# A minibinder's interface with a bacterial GST C-terminal domain-containing protein

## The target surface

The binder covered a mostly helical surface of a bacterial GST C-terminal domain-containing protein, where aromatic and aliphatic side chains lay among polar and charged ones. The structures were modelled, so every contact and every effect on binding described here is a prediction, not a measurement.

Target sequence: MSGVYEILAKIQAKPGLYIGRPSVSDLFMFLVGYECSRSELGIENTEYEEDFYGEFQPWLQKKLGITTVSSWAKMIMLYCHDERAGFEKFFNLLDEFKQRNQNLDANEVNNISEVVVTAVKH

Starting minibinder, 69 residues: SIEDDLEEVIEAHALSDDEIAGMTIEEVIEKAYEAIEYAKENGIGNEELALIIIVYFLYKLFRVKAERQ

Modelled complex:
């Protein structure tokens, strides 16, 4: 069964088909429906769904320095003038988020310096 | 492709915004299952398409209700 990153790639390629227009707010609502539908069909989350659902929001909050409880769609829209810009920004942020996991796994030594800096600040 | 199959199912089972606004979640899920059965009968169904059909209908419901509040 395909997962959240496969459906996101399909929406990025053809937003008109899935959500009517390139809109970060509609994308968020679609992904809420996606999560609900996977649950309805009893489809188990993979590590990718668990990572995205559990870590994208707090990662974005830390990156932007935002402490509000707003959704990631609303947080992105704070920095964008329209829904299309927000849609494009989301996918740029998603690539950055996904690269975070790959770099963390592959660059353990580099992460030591970053962890020390974070620990000093907290 | 799954996108071509989705387009065919959507065209066959389209709901207007007014129609879906008057439906419960349960009624929308029932319509989604009807569309899934259509796809199976026409040899275009698989588990991934079934998931996307349900998502499409639930997303439409959520979007329409949000717009009308």
């Amino acid at each position: 069964m395909s997962g959240v990153y496969e459906i996101l790639a399909k929406i990025q390629a053809k937003p008109g088909l899935y959500i009517g227009r390139p809109s970060v707010s509609d994308l968020f609502m679609f992904l809420v429906g996606y999560e609900c539908s996977r649950s309805e069909l009893g489809i188990e989350n993979t590590e990718y769904e668990e990572d995205f659902y559990g870590e994208f929001q707090p990662w974005l909050q830390k990156k932007l320095g935002i402490t509000t409880v707003s959704s990631w769609a609303k947080m992105i829209m704070l920095y964008c003038h329209d829904e299309r810009a927000g849609f494009e920004k989301f996918f740029n942020l998603l690539d950055e988020f996904k690269q975070r996991n790959q770099n963390l796994d592959a660059n353990e030594v580099n992460n030591i310096s970053e962890v020390v800096v974070t620990a000093v600040k907290h | 492709s799954i996108e071509d199959d989705l387009e065919e199912v959507i065209e066959a089972h389209a709901l207007s915004d007014d129609e879906i606004a008057g439906m419960t979640i349960e009624e929308v899920i029932e319509k989604a299952y009807e569309a899934i059965e259509y796809a199976k009968e026409n040899g275009i169904g698989n588990e991934e398409l079934a998931l996307i059909i349900i998502v499409y209908f639930l997303y439409k419901l959520f979007r329409v209700k949000a717009e009308r509040q």

Binder helix 4 supplied most of the interface, lying along the target helix that carries F30, G33, Y34, S37 and L41. Binder helix 1 met target K10, L17 and Y18, and binder helix 3 reached target E40. Each round changed the binder, starting from the best design so far, and was judged against that design.

## Contacts near the target's N-terminus

Round 1 examined E48D in helix 4, and predicted binding was diminished. Binder E48 had rested against target S2 and formed a hydrogen bond with it, whereas the variant could not be placed reliably on the target. Aspartate keeps the charge but is one carbon shorter, so it may have lacked the necessary reach.

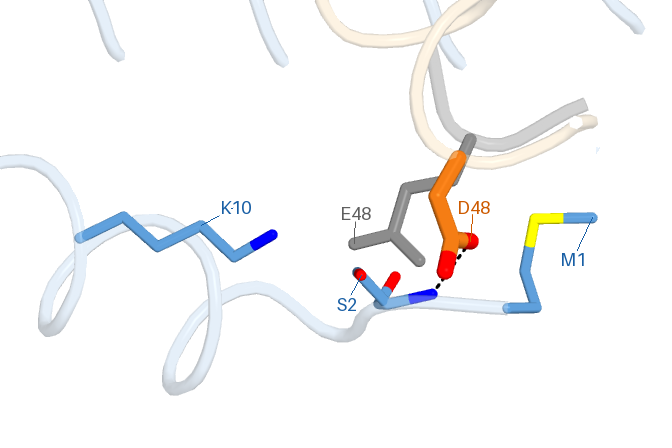
E48D beside target M1, S2 and K10, with the old side chain in gray, the new one in orange and target residues in blue. Only one of the repeated predictions is pictured each time, with dashes for its possible hydrogen bonds; the text counts only contacts that most of the models share.

In round 2, E47I made the binder stick less tightly in the prediction. Binder E47, also in helix 4, had only grazed target M1, and the variant had no dependable binding geometry. So marginal a contact did not explain the loss, although a hydrophobic side chain may be poorly suited to this edge of the interface.

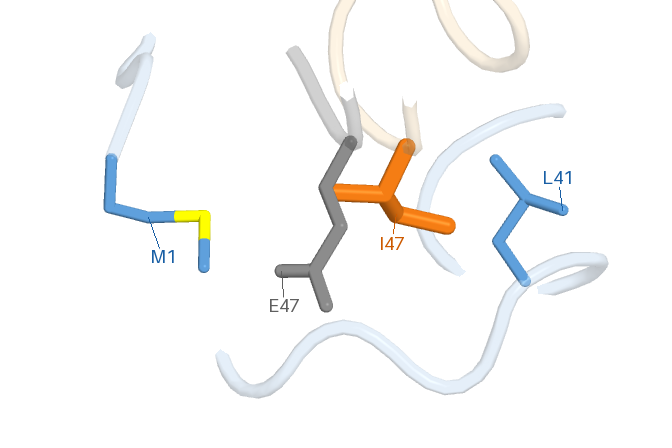
E47I with target M1 and L41.

With E3Q, in round 3, the binder was predicted to rank far below the best design so far. In helix 1, binder E3 had formed a salt bridge with target K10 and a hydrogen bond with target Y18, while lying against L17 and Y18. The variant's position on the target was uncertain. Glutamine has nearly the same shape as glutamate but no charge, which suggested that the salt bridge mattered.

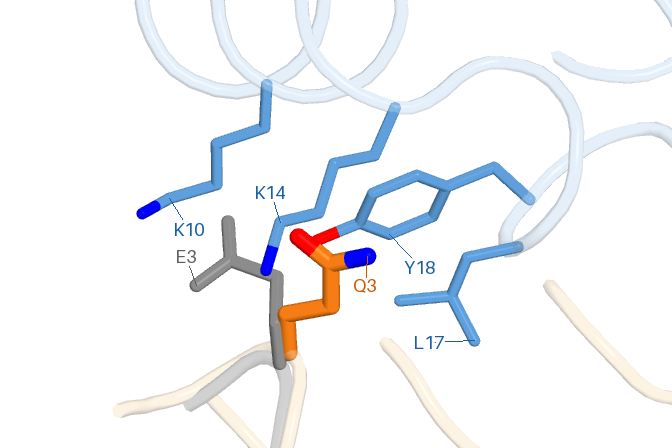
E3Q, overlaid on the earlier design's pose, with target K10, K14, L17 and Y18.

Under E3F, in round 4, the interface was expected to become much weaker, and no reliable complex emerged. Phenylalanine could in principle lie against target L17 and Y18, but it can supply neither the salt bridge nor the hydrogen bond of binder E3. Hydrophobic bulk was apparently no substitute for the carboxylate.

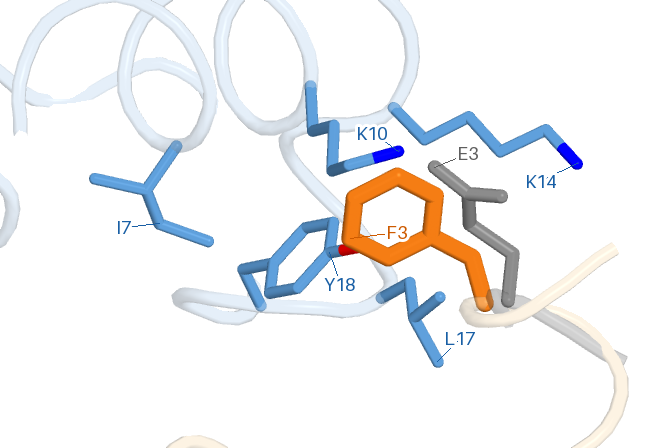
E3F, overlaid on the earlier design's pose, with target I7, K10, K14, L17 and Y18.

In round 5, the I52V variant's affinity was estimated to be far lower than that of the best design so far. Binder I52, in helix 4, had pressed against target I7, and the variant found no convincing placement. Valine is only one carbon smaller, so this hydrophobic contact may have required a minimum reach.

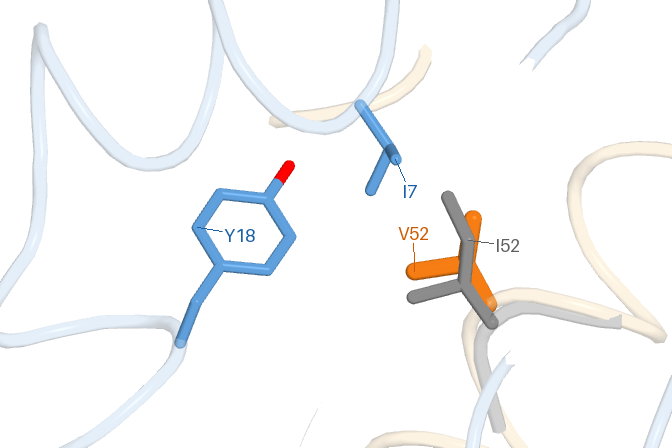
I52V with target I7 and Y18.

Round 6 examined I29S together with E47H, and predicted binding was greatly diminished. Binder I29, in helix 3, had only brushed target E40, as binder E47 had brushed target M1. The variant's binding geometry was unresolved. Serine might have loosened the binder's own packing, but neither change could be blamed alone. The starting design remained the best design so far.

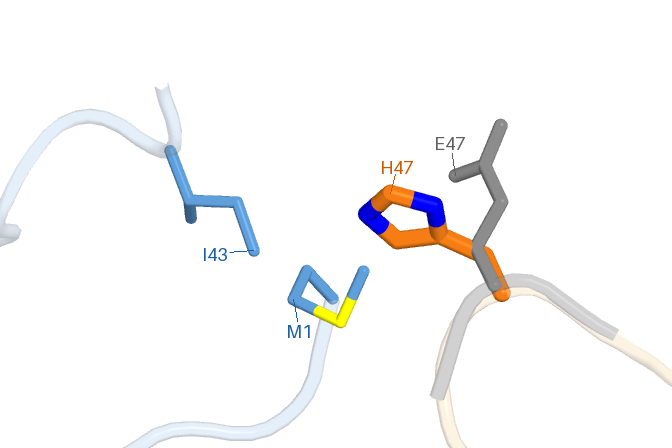
E47H, overlaid on the earlier design's pose, with target M1 and I43.

## Helix 4 along the central target helix

In round 7, I54Y and L58M together made the binder stick more tightly in the prediction. Binder Y54 lay against target S37 and L41, as isoleucine had. Binder M58 only skimmed target S37, where leucine had skimmed both G33 and S37. Hydrogen bonds from binder Y33 to target E40 and from binder V55 to target S37 were lost, so the contacts did not explain the gain. Both changes were carried forward, with their separate contributions unknown.

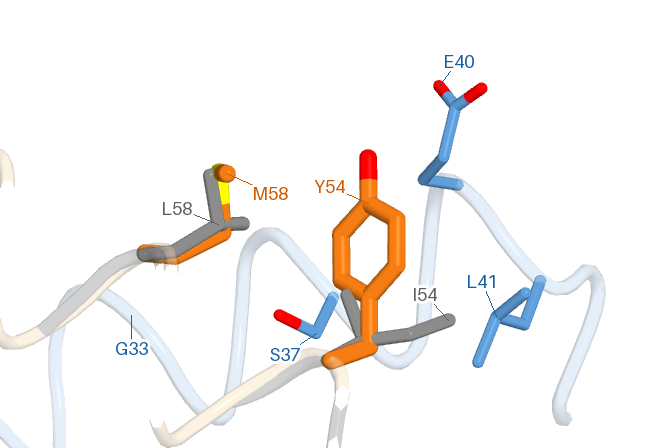
I54Y and L58M with target G33, S37, E40 and L41.

With Y54M, in round 8, the binder was predicted to rank far above the best design so far. Binder M54 kept the contacts with target S37 and L41, reached E40 and added a backbone hydrogen bond with S37. In helix 3, binder I29 and Y33 settled against target E40, and Y33 regained its hydrogen bond there. A flexible, unbranched methionine probably fitted this space better than a ring and let the neighbouring helix approach. The change was kept.

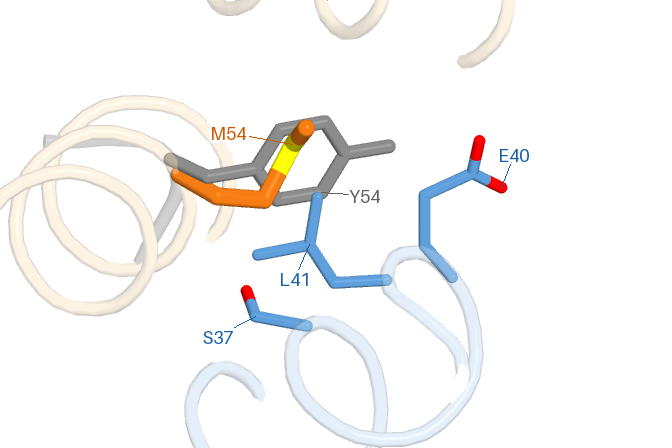
Y54M with target S37, E40 and L41.

Under E48Y and V55F, in round 9, the interface was expected to become much weaker. Binder E48 had hydrogen-bonded to target S2, and binder V55 had sat against target F30, G33, Y34 and S37. No trustworthy arrangement was found for the variant. Phenylalanine may have crowded the target helix, and tyrosine may have disturbed the bond to S2, but the paired changes left the cause open.

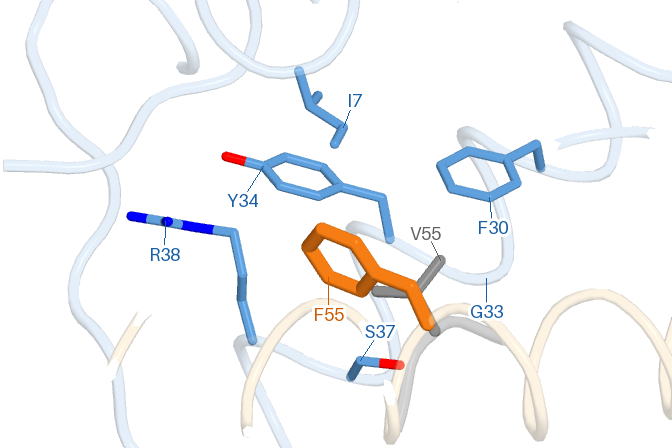
V55F with target I7, F30, G33, Y34, S37 and R38.

In round 10, the affinity of the variant carrying E47S and R63P was estimated to be far lower than that of the best design so far. Binder R63 had leaned on target M29, while binder E47 had scarcely reached target M1. The variant could not be positioned with confidence. Proline lacks a backbone amide hydrogen and could have distorted helix 4, although its effect was not separated from that of E47S.

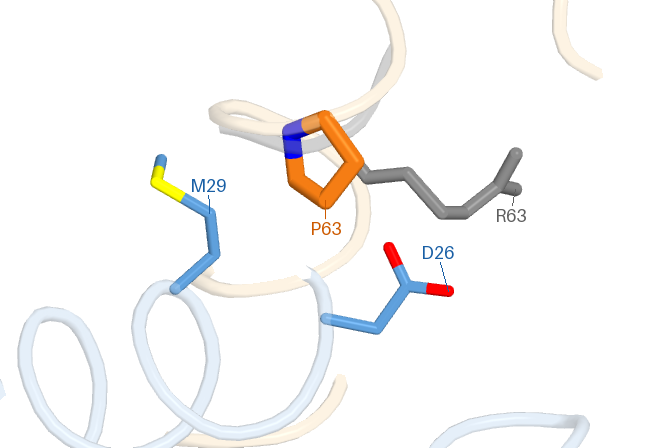
R63P with target D26 and M29.

Round 11 examined M58L, and predicted binding was essentially unaffected. Leucine retained methionine's contacts with target C36 and S37 but not E40, and binder R63 lost its contact with target M29. Either side chain appeared adequate beside binder M54. This hinted that the gain in round 7 had come from position 54, though the background now differed. M58 stayed in the design.

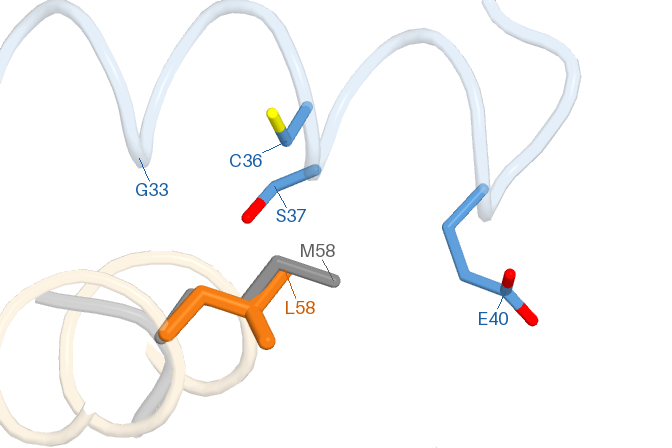
M58L with target G33, C36, S37 and E40.

In round 12, V55A made the binder stick more tightly in the prediction. Alanine gave up valine's packing against target G33 and S37 but still met F30 and Y34 and kept the backbone hydrogen bond with S37. Binder I52 now reached target Y18, binder M58 exchanged target E40 for G33, and binder F62 lost contact with target C36. Because glycine has no side chain, helices can approach closely near target G33, and alanine may have allowed a snugger fit there. The change was carried forward with M54 and M58.

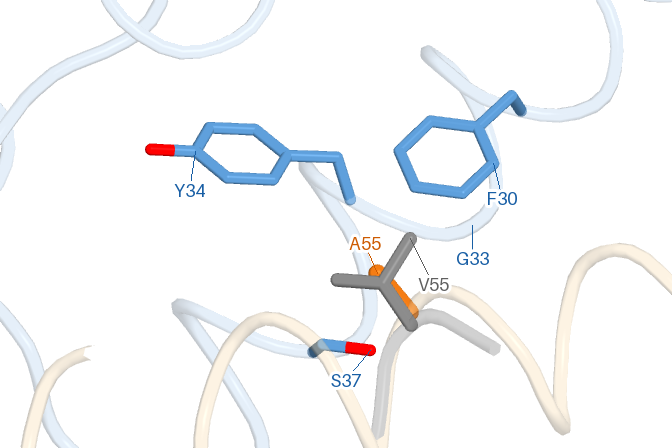
V55A with target F30, G33, Y34 and S37.

## The edge around target M1 and K10

With E47D, in round 13, the binder was predicted to rank alongside the best design so far. Aspartate, like glutamate, made only glancing contact with target M1, and binder I52 lost its contact with target Y18. Set beside E47I, this suggested that charge or polarity mattered more than length at binder position 47. The change was not kept.

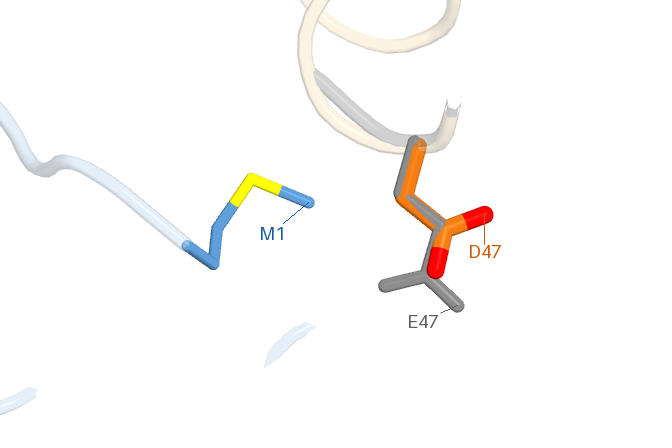
E47D with target M1.

Under I2V, in round 14, the interface was expected to become neither stronger nor weaker. In helix 1, binder V2 rested against target K10, which isoleucine had hardly reached. The closer contact brought no evident benefit, and I2 was retained.

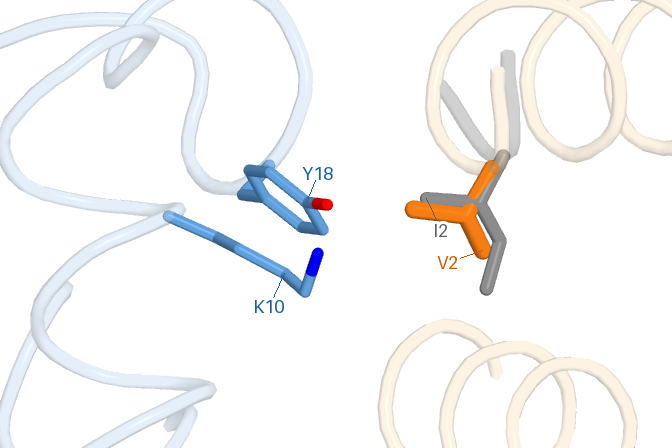
I2V with target K10 and Y18.

In round 15, the I52Y variant's affinity was estimated to be close to that of the best design so far. Tyrosine kept the contact with target I7, traded Y18 for K10 and hydrogen-bonded to S2. Binder E3 gained a salt bridge with target K14 and binder E48 met target M1, but binder L6 parted from target L17. These gains and losses may have balanced. Position 52 thus tolerated a larger residue, having fared badly with a smaller one in the starting design. I52 was retained.

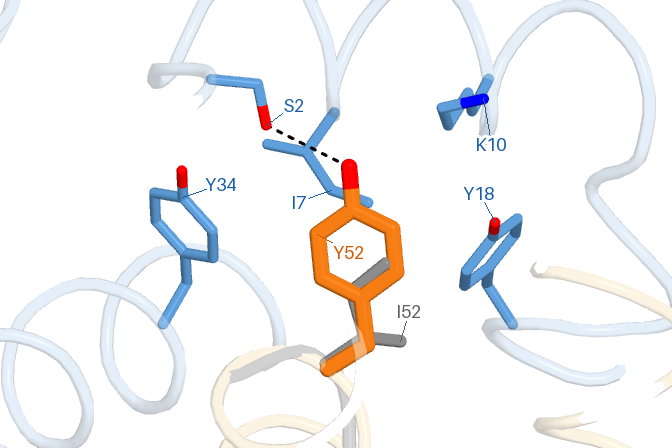
I52Y with target S2, I7, K10, Y18 and Y34.

## The hydrophobic surface around target F30 and L17

Round 16 examined A55L, and predicted binding was greatly diminished. Leucine preserved alanine's contacts and added target G33, while binder F62 regained target C36. However, binder I52 separated from target Y18, binder R63 separated from target M29, and binder Y59 lost a hydrogen bond to target D26. The larger side chain probably shifted helix 4 at the expense of these contacts. That reading also fitted the advantage of alanine over valine and the poor showing of the pair containing V55F.

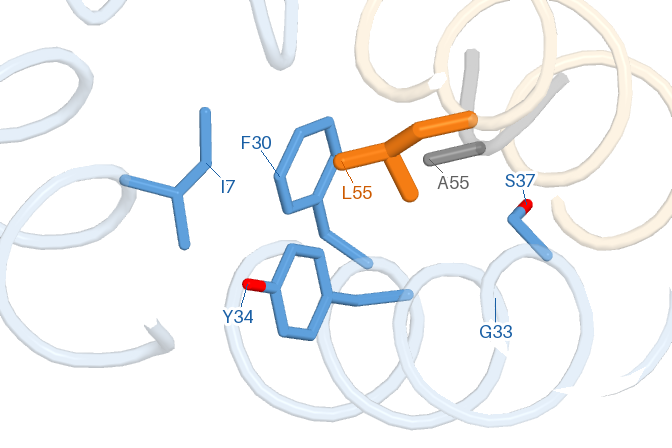
A55L with target I7, F30, G33, Y34 and S37.

In round 17, Y59W left the binder sticking about as tightly as before in the prediction. Tryptophan still covered target I19, M29 and F30 and hydrogen-bonded to D26, but it lacked tyrosine's hydrogen bond to the I19 backbone and its packing against D26. Binder M54 also lost its backbone hydrogen bond with target S37, and binder F62 its contact with target G33. Either aromatic hydrogen-bond donor seemed to serve here, and Y59 was retained.

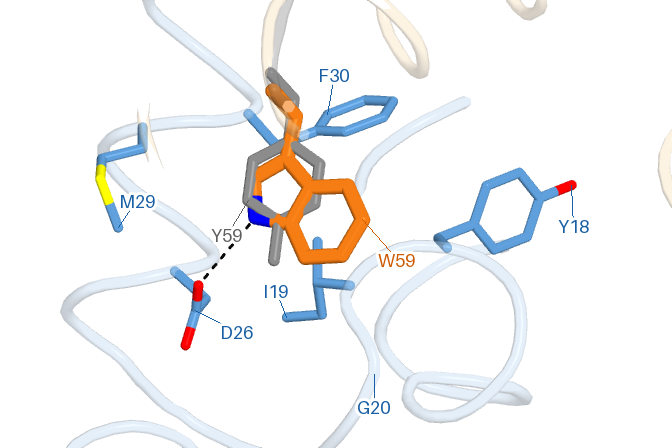
Y59W with target Y18, I19, G20, D26, M29 and F30.

With E7L, in round 18, the binder was predicted to rank level with the best design so far. In helix 1, leucine lay against target L17 just as glutamate had, while binder I52 lost contact with target Y18. The aliphatic part of glutamate may already have provided what this contact needed. The change was not kept.

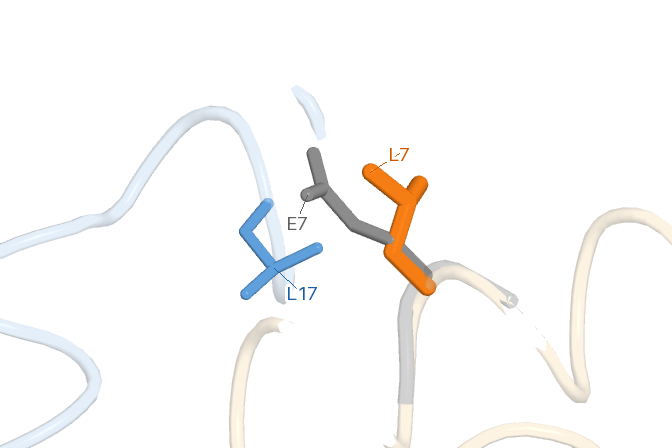
E7L with target L17.

## The interface as a whole

The best design overall came from round 12. It differed from the starting design by I54M, V55A and L58M, all in helix 4. It was predicted to bind far better than the start, and its interface was modelled with confidence.

Final sequence: SIEDDLEEVIEAHALSDDEIAGMTIEEVIEKAYEAIEYAKENGIGNEELALIIMAYFMYKLFRVKAERQ

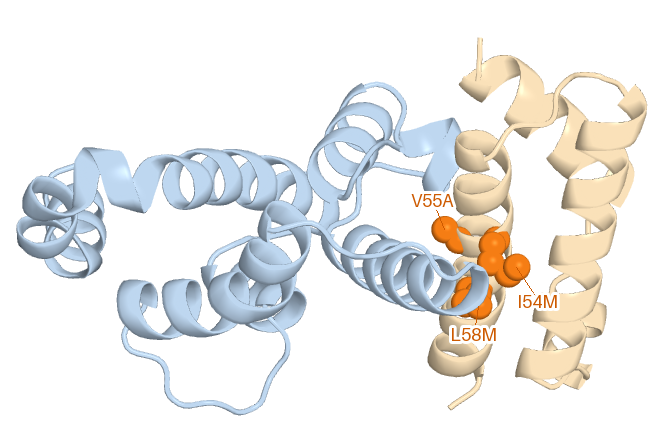
The whole final complex, with the target in pale blue, the binder in pale orange and the side chains that differ from the start as orange spheres.

The predictions favored a binder whose helix 4 fitted closely along the central target helix. That meant a small alanine at binder position 55, facing target F30 and Y34, and a flexible methionine at 54, against target S37, E40 and L41. Binder position 52 needed enough bulk to reach target I7, which isoleucine or tyrosine supplied. Methionine or leucine served at 58, and tyrosine or tryptophan at 59. Binder L6, Y33, L51 and F62 also contributed contacts but were never varied.

Around this core, the predictions favored acidic binder residues: glutamate at 3 to pair with target K10 and Y18, glutamate at 48 to reach target S2, and either glutamate or aspartate at 47. Binder positions 2 and 7 tolerated the changes tried. The predictions argued against removing the charge at 3, shortening 48 or 52, placing isoleucine at 47 and adding bulk at 55. Proline within helix 4 also looked unfavorable, although that evidence came only from a paired change.